Substitutions in a minibinder against Immunity protein 10

The target is Immunity protein 10: MNLKFHANTYSAYTEDDVQILGFADDGQQPEHYLLLQRAECFDEQDRQLGMDTYYVELGGQGVAGYGGIEQLQLAPGRLTLQFSSTLDWCRGLPGLDISWDAGLASVEEVRAALGEMLLGTDTRIQLQPGPGAPQ

The starting binder is: GLTQEEVLELVRELVQEVADGEISLEEAREEVRDIFNEVIYGGETVDHDAVRVALGIIRDRILEAEDEQFRDDLLEILFAAEGVYKEYLFNPR

Co-folded model of the target and the binder:
Amino acid sequence: MNLKFHANTYSAYTEDDVQILGFADDGQQPEHYLLLQRAECFDEQDRQLGMDTYYVELGGQGVAGYGGIEQLQLAPGRLTLQFSSTLDWCRGLPGLDISWDAGLASVEEVRAALGEMLLGTDTRIQLQPGPGAPQ
Amino acid sequence: GLTQEEVLELVRELVQEVADGEISLEEAREEVRDIFNEVIYGGETVDHDAVRVALGIIRDRILEAEDEQFRDDLLEILFAAEGVYKEYLFNPR
């Protein structure tokens, strides 16, 4: 059974050379949230500490780590993630389902932000077409 | 605002004080909120790398903890620090 929440807040920006992407159930006091971060450049300390990839934090679970998203499905108003079953920080986590109302974030802008966040990683990205998908 | 080295030193010291029983959980939660408020709101921009590494110190100590009460205390401290940061992340200036 997947973890799930409905987001009323979406953030995607770069600050201090770090890409930020997040969904939260509340912008003031988030109880459930997904946070992704990625430094634009990695140094030797980052590589030695395993910080040379994107960072993931799951609110409400008290867990965070680097890497670990094996695949995701993105559709208008929906994002579903599956996590690695072998990486220590996320081993044993169920999948995550995030929903939002269409006015919060377009699928196009979320897709672009996720593409940049996960560039060069092994995460499988599946894009869901809108209703009436063409053949 | 605090430099990366300053915030890491303050967090390491706080975790050690909790481990040694020199500070109550309530005092530690208040102190960690003060530290993270300063690193996040004390300058014009946030040093996100410093914040992640500082949170990492707490998370690493949670993973190393063998005493369940100490681990639970560190989780409360982690949640307090995360709360300050998430308020900023979802409401940037």
């Amino acid at each position: 059974m997947n973890l799930k929440f409905h987001a009323n807040t979406y953030s995607a920006y770069t600050e201090d050379d770090v890409q930020i992407l997040g969904f939260a159930d509340d912008g003031q006091q988030p109880e459930h949230y997904l946070l992704l971060q990625r430094a634009e450049c990695f140094d030797e300390q980052d590589r030695q500490l395993g910080m040379d990839t994107y960072y993931v934090e799951l609110g409400g679970q008290g867990v965070a780590g680097y890497g670990g998203i094996e695949q995701l499905q993105l559709a208008p108003g929906r994002l579903t993630l599956q996590f690695s079953s072998t990486l220590d920080w996320c081993r044993g986590l169920p999948g995550l389902d995030i929903s939002w109302d269409a006015g919060l974030a377009s699928v196009e802008e979320v897709r672009a932000a996720l593409g940049e966040m996960l560039l060069g990683t092994d995460t499988r990205i599946q894009l869901q077409p809108g209703p009436g998908a063409p053949q | 605002g605090l430099t990366q080295e300053e915030v890491l030193e303050l967090v390491r010291e706080l975790v050690q004080e909790v481990a040694d029983g020199e500070i109550s959980l309530e005092e530690a939660r208040e102190e960690v909120r003060d530290i993270f408020n300063e690193v996040i709101y004390g300058g014009e921009t946030v040093d996100h790398d410093a914040v992640r590494v500082a949170l990492g110190i707490i998370r690493d100590r949670i993973l190393e903890a063998e005493d369940e009460q100490f681990r639970d205390d560190l989780l409360e401290i982690l949640f307090a620090a995360e709360g300050v940061y998430k308020e900023y992340l979802f409401n940037p200036r």

All structures and effects on binding described here are computed predictions, not measurements.

Round 1 makes E30Q in the binder's second helix. In silico, affinity is on par with the starting design. Neither glutamate nor glutamine keeps any hold on the target, so this charge seems to matter little, and Glu30 stays.

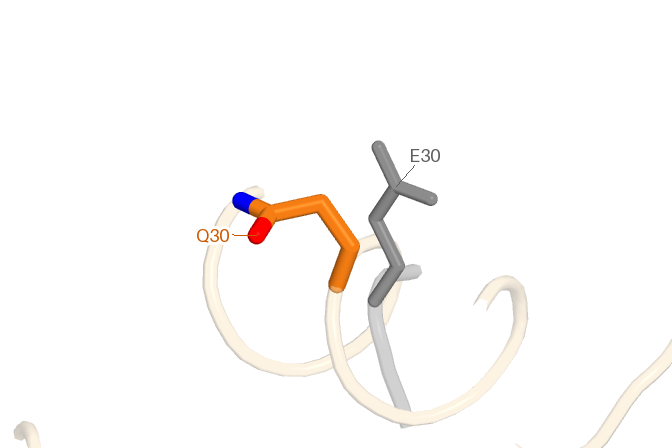
E30Q, with the old side chain gray and the new one orange; target residues, blue in close-ups, are too distant to appear here. The close-ups each come from a single predicted structure, whose polar contacts are dashed; some don't hold up in repeat predictions, and the text doesn't count them.

Round 2 pairs E87W with Y88I in helix 4. The thing to know about this pair is that it is predicted to weaken the interaction greatly. Binder Glu87 only grazes target Gly27 and Gln28, whereas Tyr88 lies against target Glu15 and hydrogen bonds to it. Isoleucine's side chain cannot make that bond, but the variant cannot be placed reliably, and either substitution could be responsible. Both are dropped.

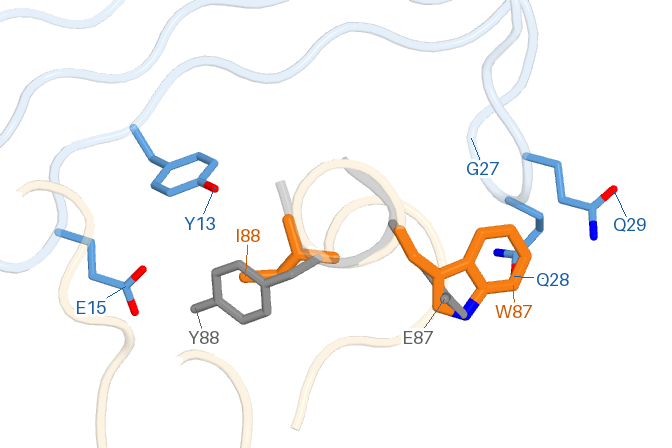
E87W and Y88I laid onto the earlier pose, with target Tyr13, Glu15, Gly27 and Gln28.

Round 3 makes K86A, also in helix 4. Versus the starting design, it is predicted to bind far better, and it becomes the best design so far. Alanine rests on target Pro30 and Tyr33 just as lysine did, so my inference is that the long, charged side chain is a burden on this largely nonpolar patch. Nearby, binder Phe79 gains contact with target Gly60, and Phe90 with target Leu35. In a binder loop, Thr45 shifts from target Glu15 to Asp16, and Asp47 escapes its close approach to that aspartate's like charge.

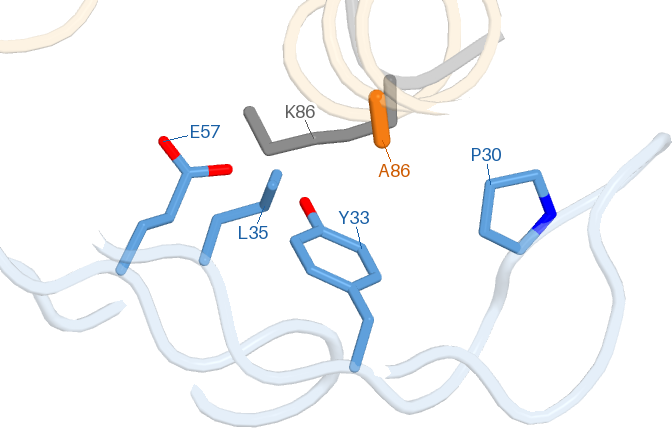
K86A with target Pro30, Tyr33, Leu35 and Glu57.

Round 4 evaluates E31R in helix 2 together with E87K, and the computed call is neutral. Binder position 31 makes no lasting contact either way. Lys87, like the glutamate, only brushes the target loop around Gln28 and Pro30, which may be why the charge reversal is tolerated. Neither is kept.

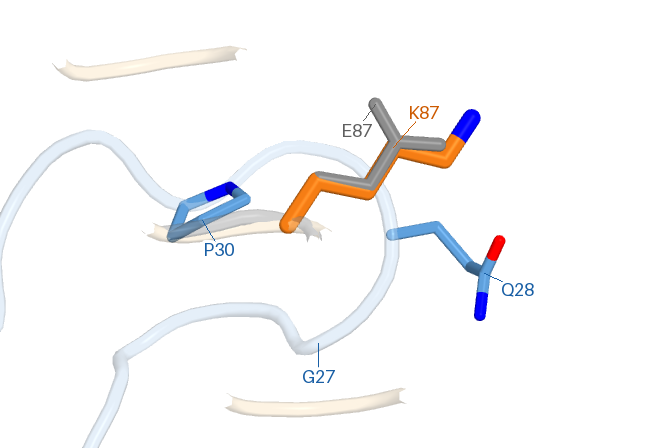
E87K with target Gly27, Gln28 and Pro30.

Round 5 makes H48N in helix 3. Per the model, it probably lowers affinity. Binder His48 hydrogen bonds to target Glu15 and leans on Val18. The shorter asparagine loses the bond and only skims target Val18 and Gln37, suggesting that reach matters here. Binder Tyr88 also stops packing against target Glu15. His48 stays.

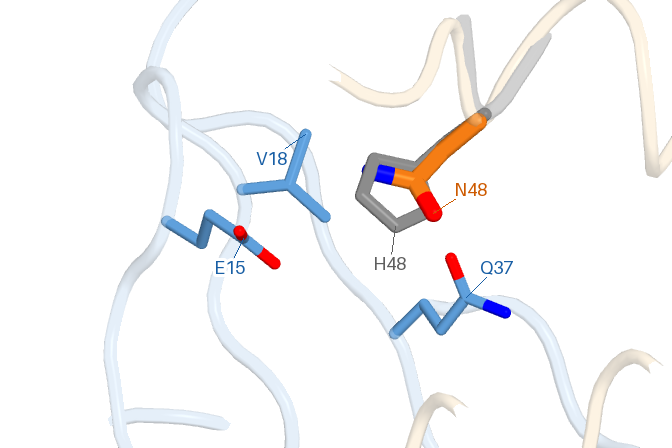
H48N with target Glu15, Val18 and Gln37.

Round 6 makes R52G, one turn further along. The variant is expected to bind much more weakly than the best design so far. Binder Arg52 hydrogen bonds to target Gln37 and Tyr66 while lying against Tyr55. Glycine offers none of this and may also loosen the helix, so the arginine is retained.

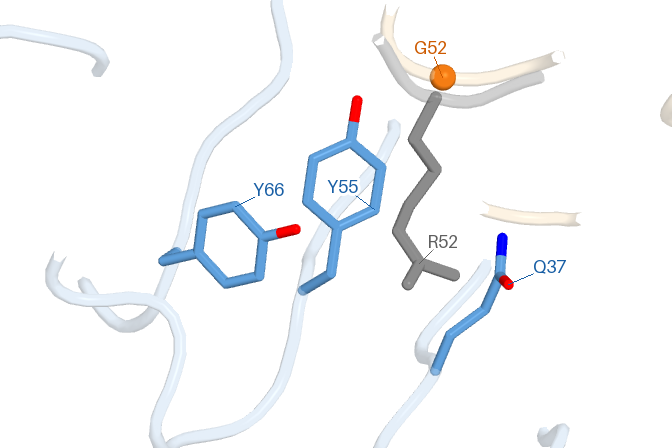
R52G with target Gln37, Tyr55 and Tyr66.

Round 7 tries E87R. In silico, affinity falls steeply relative to the best design so far. The binder docks differently, with Arg87 lightly touching target Tyr33 and Leu35, whereas Glu87 brushed Gln28 and Pro30. Lysine was tolerated here in round 4, so positive charge alone is an unlikely cause, and these faint contacts do not explain the loss. Glu87 stays.

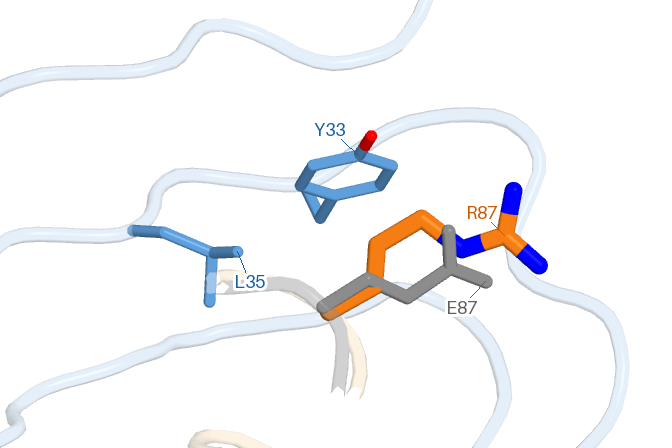
E87R with target Tyr33 and Leu35, the old binder laid onto the new pose.

Round 8 makes P92Y in the binder's tail. The main point is that it weakens the modelled interaction severely. Pro92 sits against target Tyr13, a common pairing of proline with an aromatic ring. The bulkier tyrosine hardly meets that ring, and the binder settles in another orientation, perhaps because the tail no longer fits as before. Proline is retained.

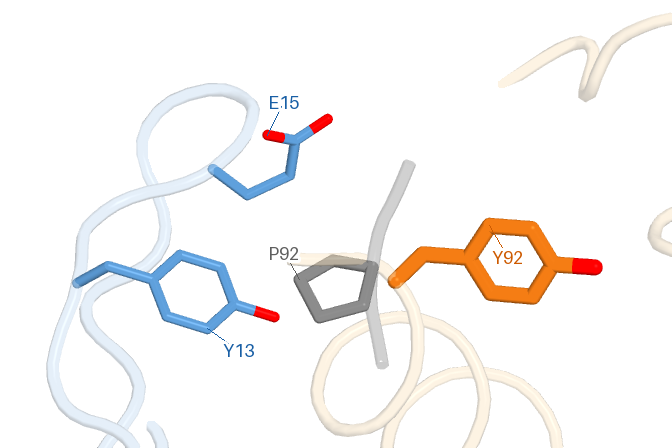
P92Y with target Tyr13 and Glu15.

Round 9 makes L89I near the end of helix 4. Versus the best design so far, it is predicted to bind better, and it is carried forward with K86A. Both residues make a backbone hydrogen bond to target Tyr13 and cover Ile20 and Leu35 on the target's strands. Binder Tyr85 takes over from Phe90 in touching target Leu35, while binder Glu82 loses its packing against target Glu57, and Asn91 its bond to target Gln28. Isoleucine's branching may suit this hydrophobic patch, though the contacts show no obvious gain.

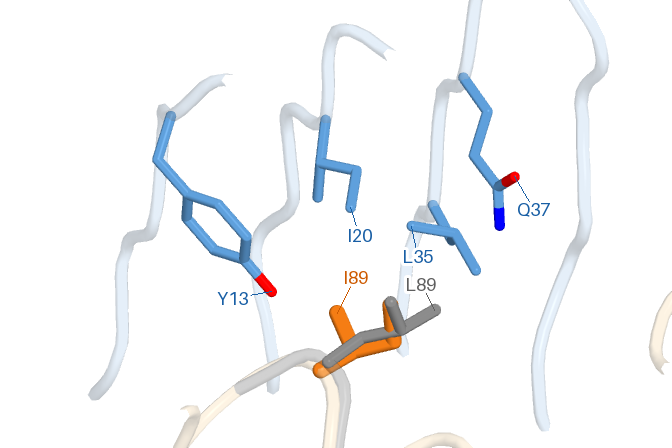
L89I with target Tyr13, Ile20, Leu35 and Gln37.

Round 10 evaluates Y85I in the same helix, and the predicted effect is unfavorable. Binder Tyr85 both covers target Leu35 and hydrogen bonds to Gln37. Isoleucine, shorter and without a hydroxyl, holds neither contact, so hydrophobicity alone seems insufficient. Tyrosine stays.

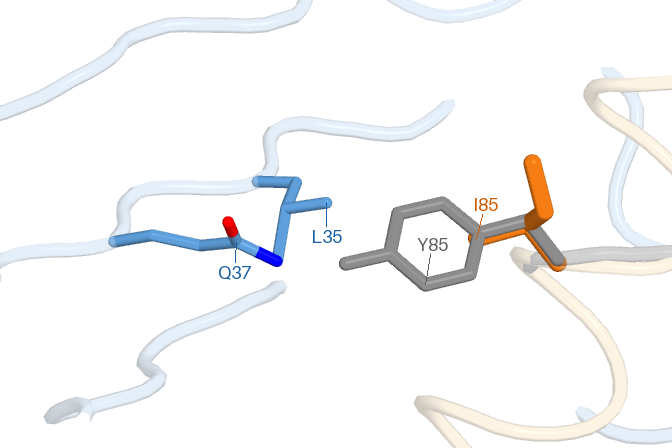
Y85I with target Leu35 and Gln37.

Round 11 makes F90V at the end of helix 4. Per the model, it probably lowers affinity a great deal. The binder's phenyl ring nestles among target Thr9, Ser11, Gly22, Phe23, Ala24, Pro30 and Tyr33, where the small glycine and alanine presumably leave room for it. Valine still packs against Thr9 and Ala24 but leaves much of this surface uncovered. A backbone bond to target Ser11 and closer contact between binder Glu87 and target Gln28 do not compensate, and Phe90 remains.

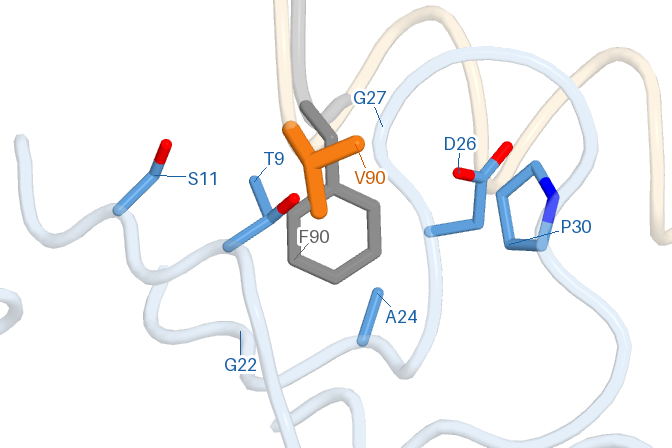
F90V with target Thr9, Ser11, Gly22, Ala24 and Pro30.

Round 12 combines D20N in helix 1 with R59L in helix 3. The variant is expected to show far weaker binding than the best design so far. Binder position 20 stays clear of the target. Arg59, however, forms a salt bridge with target Glu57, hydrogen bonds to Tyr55 and lies across Val63 and Ala64, of which leucine keeps only Ala64. Binder Arg52 also rearranges, losing its bond to target Gln37 and its contact with Tyr55 while gaining a salt bridge to Asp46. Losing Arg59 is the likelier cause, though it is not tested alone. Neither substitution is kept.

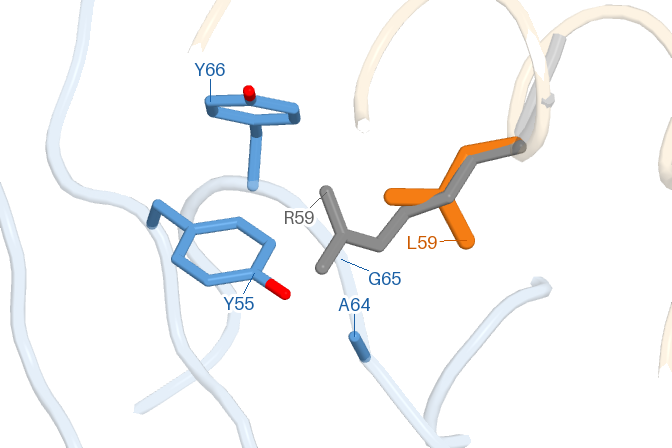
R59L with target Tyr55, Ala64, Gly65 and Tyr66, the old binder laid onto the new pose.

Round 13 combines D49K and V51I in helix 3. In silico, affinity improves over the best design so far, and both are carried forward. Binder Asp49 had no stable partner, but Lys49 forms salt bridges with target Asp43 and Asp46, hydrogen bonds to Gln45 and rests on Met51. Position 51 of the binder stays out of contact, while its Val46 gains a backbone bond to target Asp16. A long, positive side chain reaching an acidic patch is a plausible explanation, although a contribution from V51I cannot be excluded.

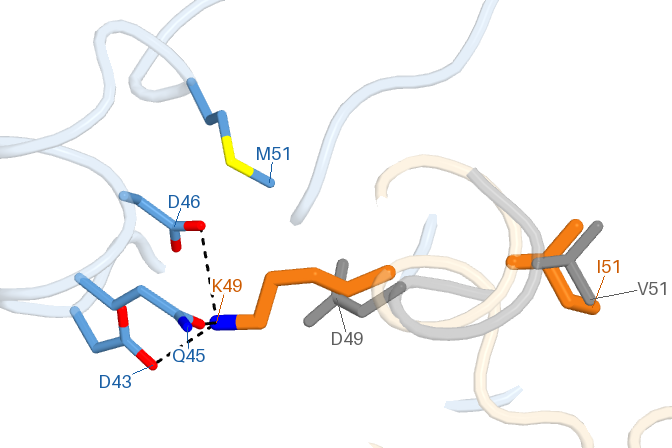
D49K and V51I with target Asp43, Gln45, Asp46 and Met51.

Round 14 tries P92H. The thing to know here is that the predicted interaction hardly changes. Histidine keeps the contact with target Tyr13 that tyrosine largely lost, and adds packing and a hydrogen bond to Glu15. Those additions may merely offset the loss of proline's rigidity. Pro92 stays.

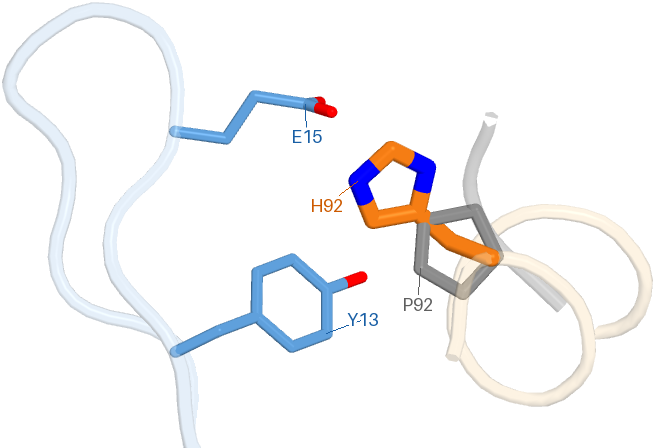
P92H with target Tyr13 and Glu15.

Round 15 tries F90I. Versus the best design so far, it binds worse in the model and is dropped. Isoleucine touches target Thr9, Ala24 and Gly27 and makes a backbone bond to Ser11, but misses Gly22, Phe23, Pro30 and Tyr33. As with valine, a branched aliphatic group seems a poor replacement for a broad, flat ring.

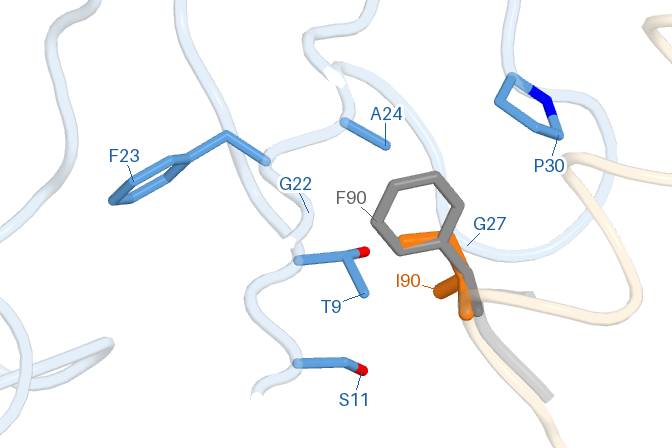
F90I with target Thr9, Ser11, Gly22, Phe23, Ala24 and Gly27.

Round 16 evaluates H48K, and the computed call is neutral. Lysine replaces histidine's hydrogen bond with salt bridges to target Glu15 and Asp16, and lies along Val18 and Ile20. Unlike asparagine it reaches Glu15, but the cost of ordering and desolvating it may cancel any benefit. His48 is retained.

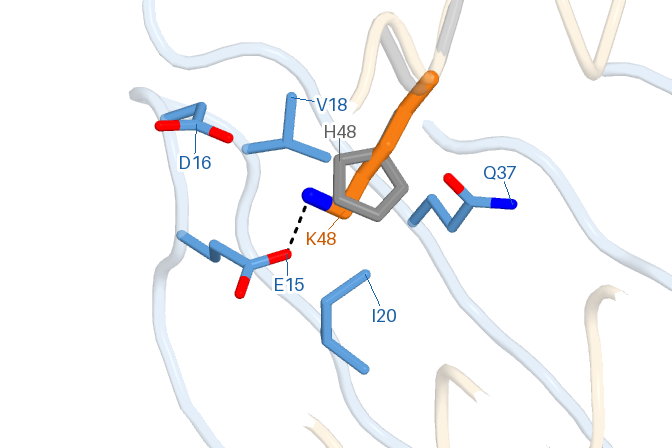
H48K with target Glu15, Asp16, Val18 and Ile20.

Round 17 pairs V53P with F90K. Per the model, they probably lower affinity sharply. Before the change, binder Val53 touches target Met51 and Phe90 covers the patch around target Ala24; afterwards, no dependable arrangement of the complex emerges. Proline could disrupt helix 3, and lysine would put a charge where the ring sat, but their effects cannot be separated. Both are dropped.

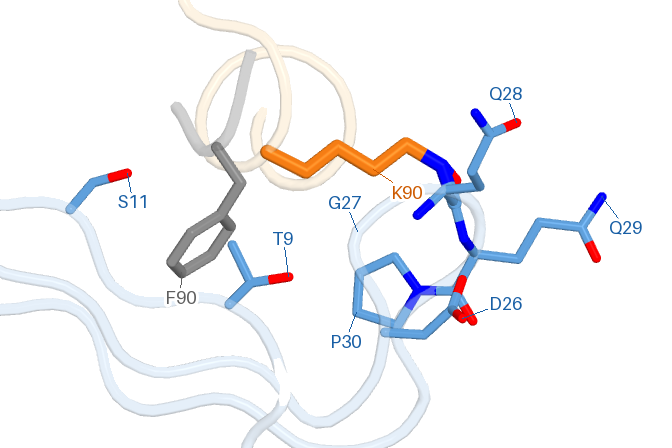
F90K with target Thr9, Ser11 and the loop from Asp26 to Pro30.

Round 18 tries E87K alone. Its binding is expected to be on par with the best design so far. Either side chain only skirts target Gln28 and Pro30, in keeping with round 4, and Glu87 stays.

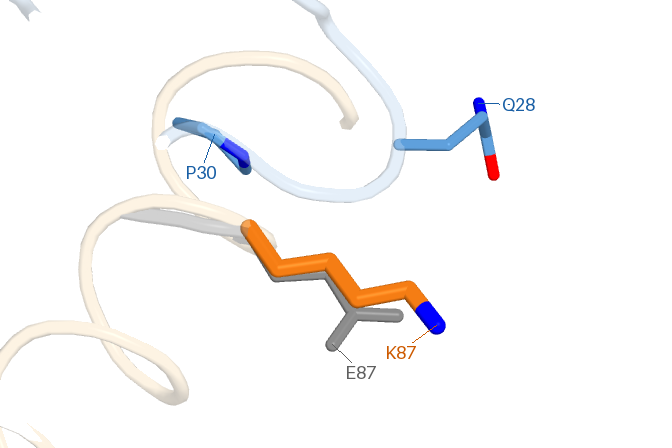
E87K with target Gln28 and Pro30.

Round 19 makes E82D in helix 4. In silico, affinity is about level with the best design so far. Binder Glu82 presses against target Glu57 despite their like charges. Aspartate gives up the packing but keeps its charge nearby, so any repulsion probably persists. Binder Tyr85 also slips off target Leu35, and the substitution is not kept.

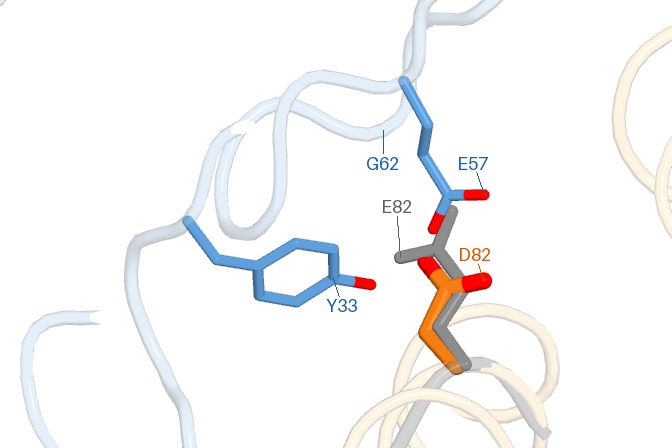
E82D with target Tyr33, Glu57 and Gly62.

The best design overall carries D49K, V51I, K86A and L89I. Its interface is confidently modelled, and it is predicted to bind far better than the start.

Its sequence is: GLTQEEVLELVRELVQEVADGEISLEEAREEVRDIFNEVIYGGETVDHKAIRVALGIIRDRILEAEDEQFRDDLLEILFAAEGVYAEYIFNPR

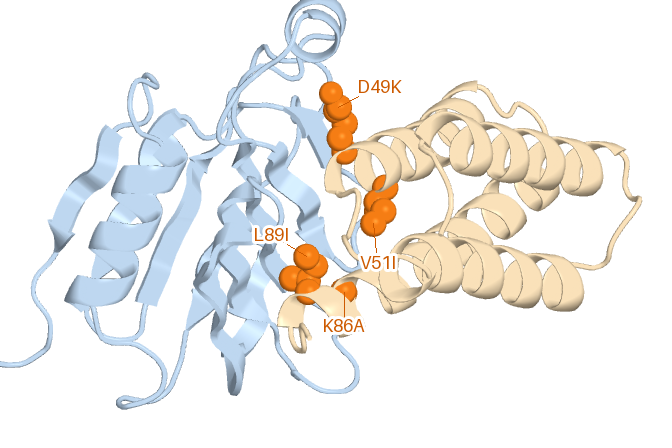
The whole final complex, target pale blue and binder pale orange, with side chains that differ from the start as orange spheres.

The predictions favor a binder whose fourth helix fits closely against the target's strands and the loop beside them. That means phenylalanine at 90, isoleucine over leucine at 89, a small alanine at 86, and tyrosine at 85 to reach target Gln37. In the tail, proline or histidine at 92 keeps contact with target Tyr13.

Along helix 3 they favor long, polar and mostly positive side chains: histidine or lysine at 48 for target Glu15, and arginine at 52 for target Gln37, Tyr55 and Tyr66. Paired substitutions also point to lysine at 49 for target Asp43 and Asp46, and arginine at 59 for target Glu57. The predictions argue against shortening these side chains or replacing the rings at 85 and 90 with branched aliphatic ones, and against arginine at 87 or tyrosine at 92, both of which change how the binder docks.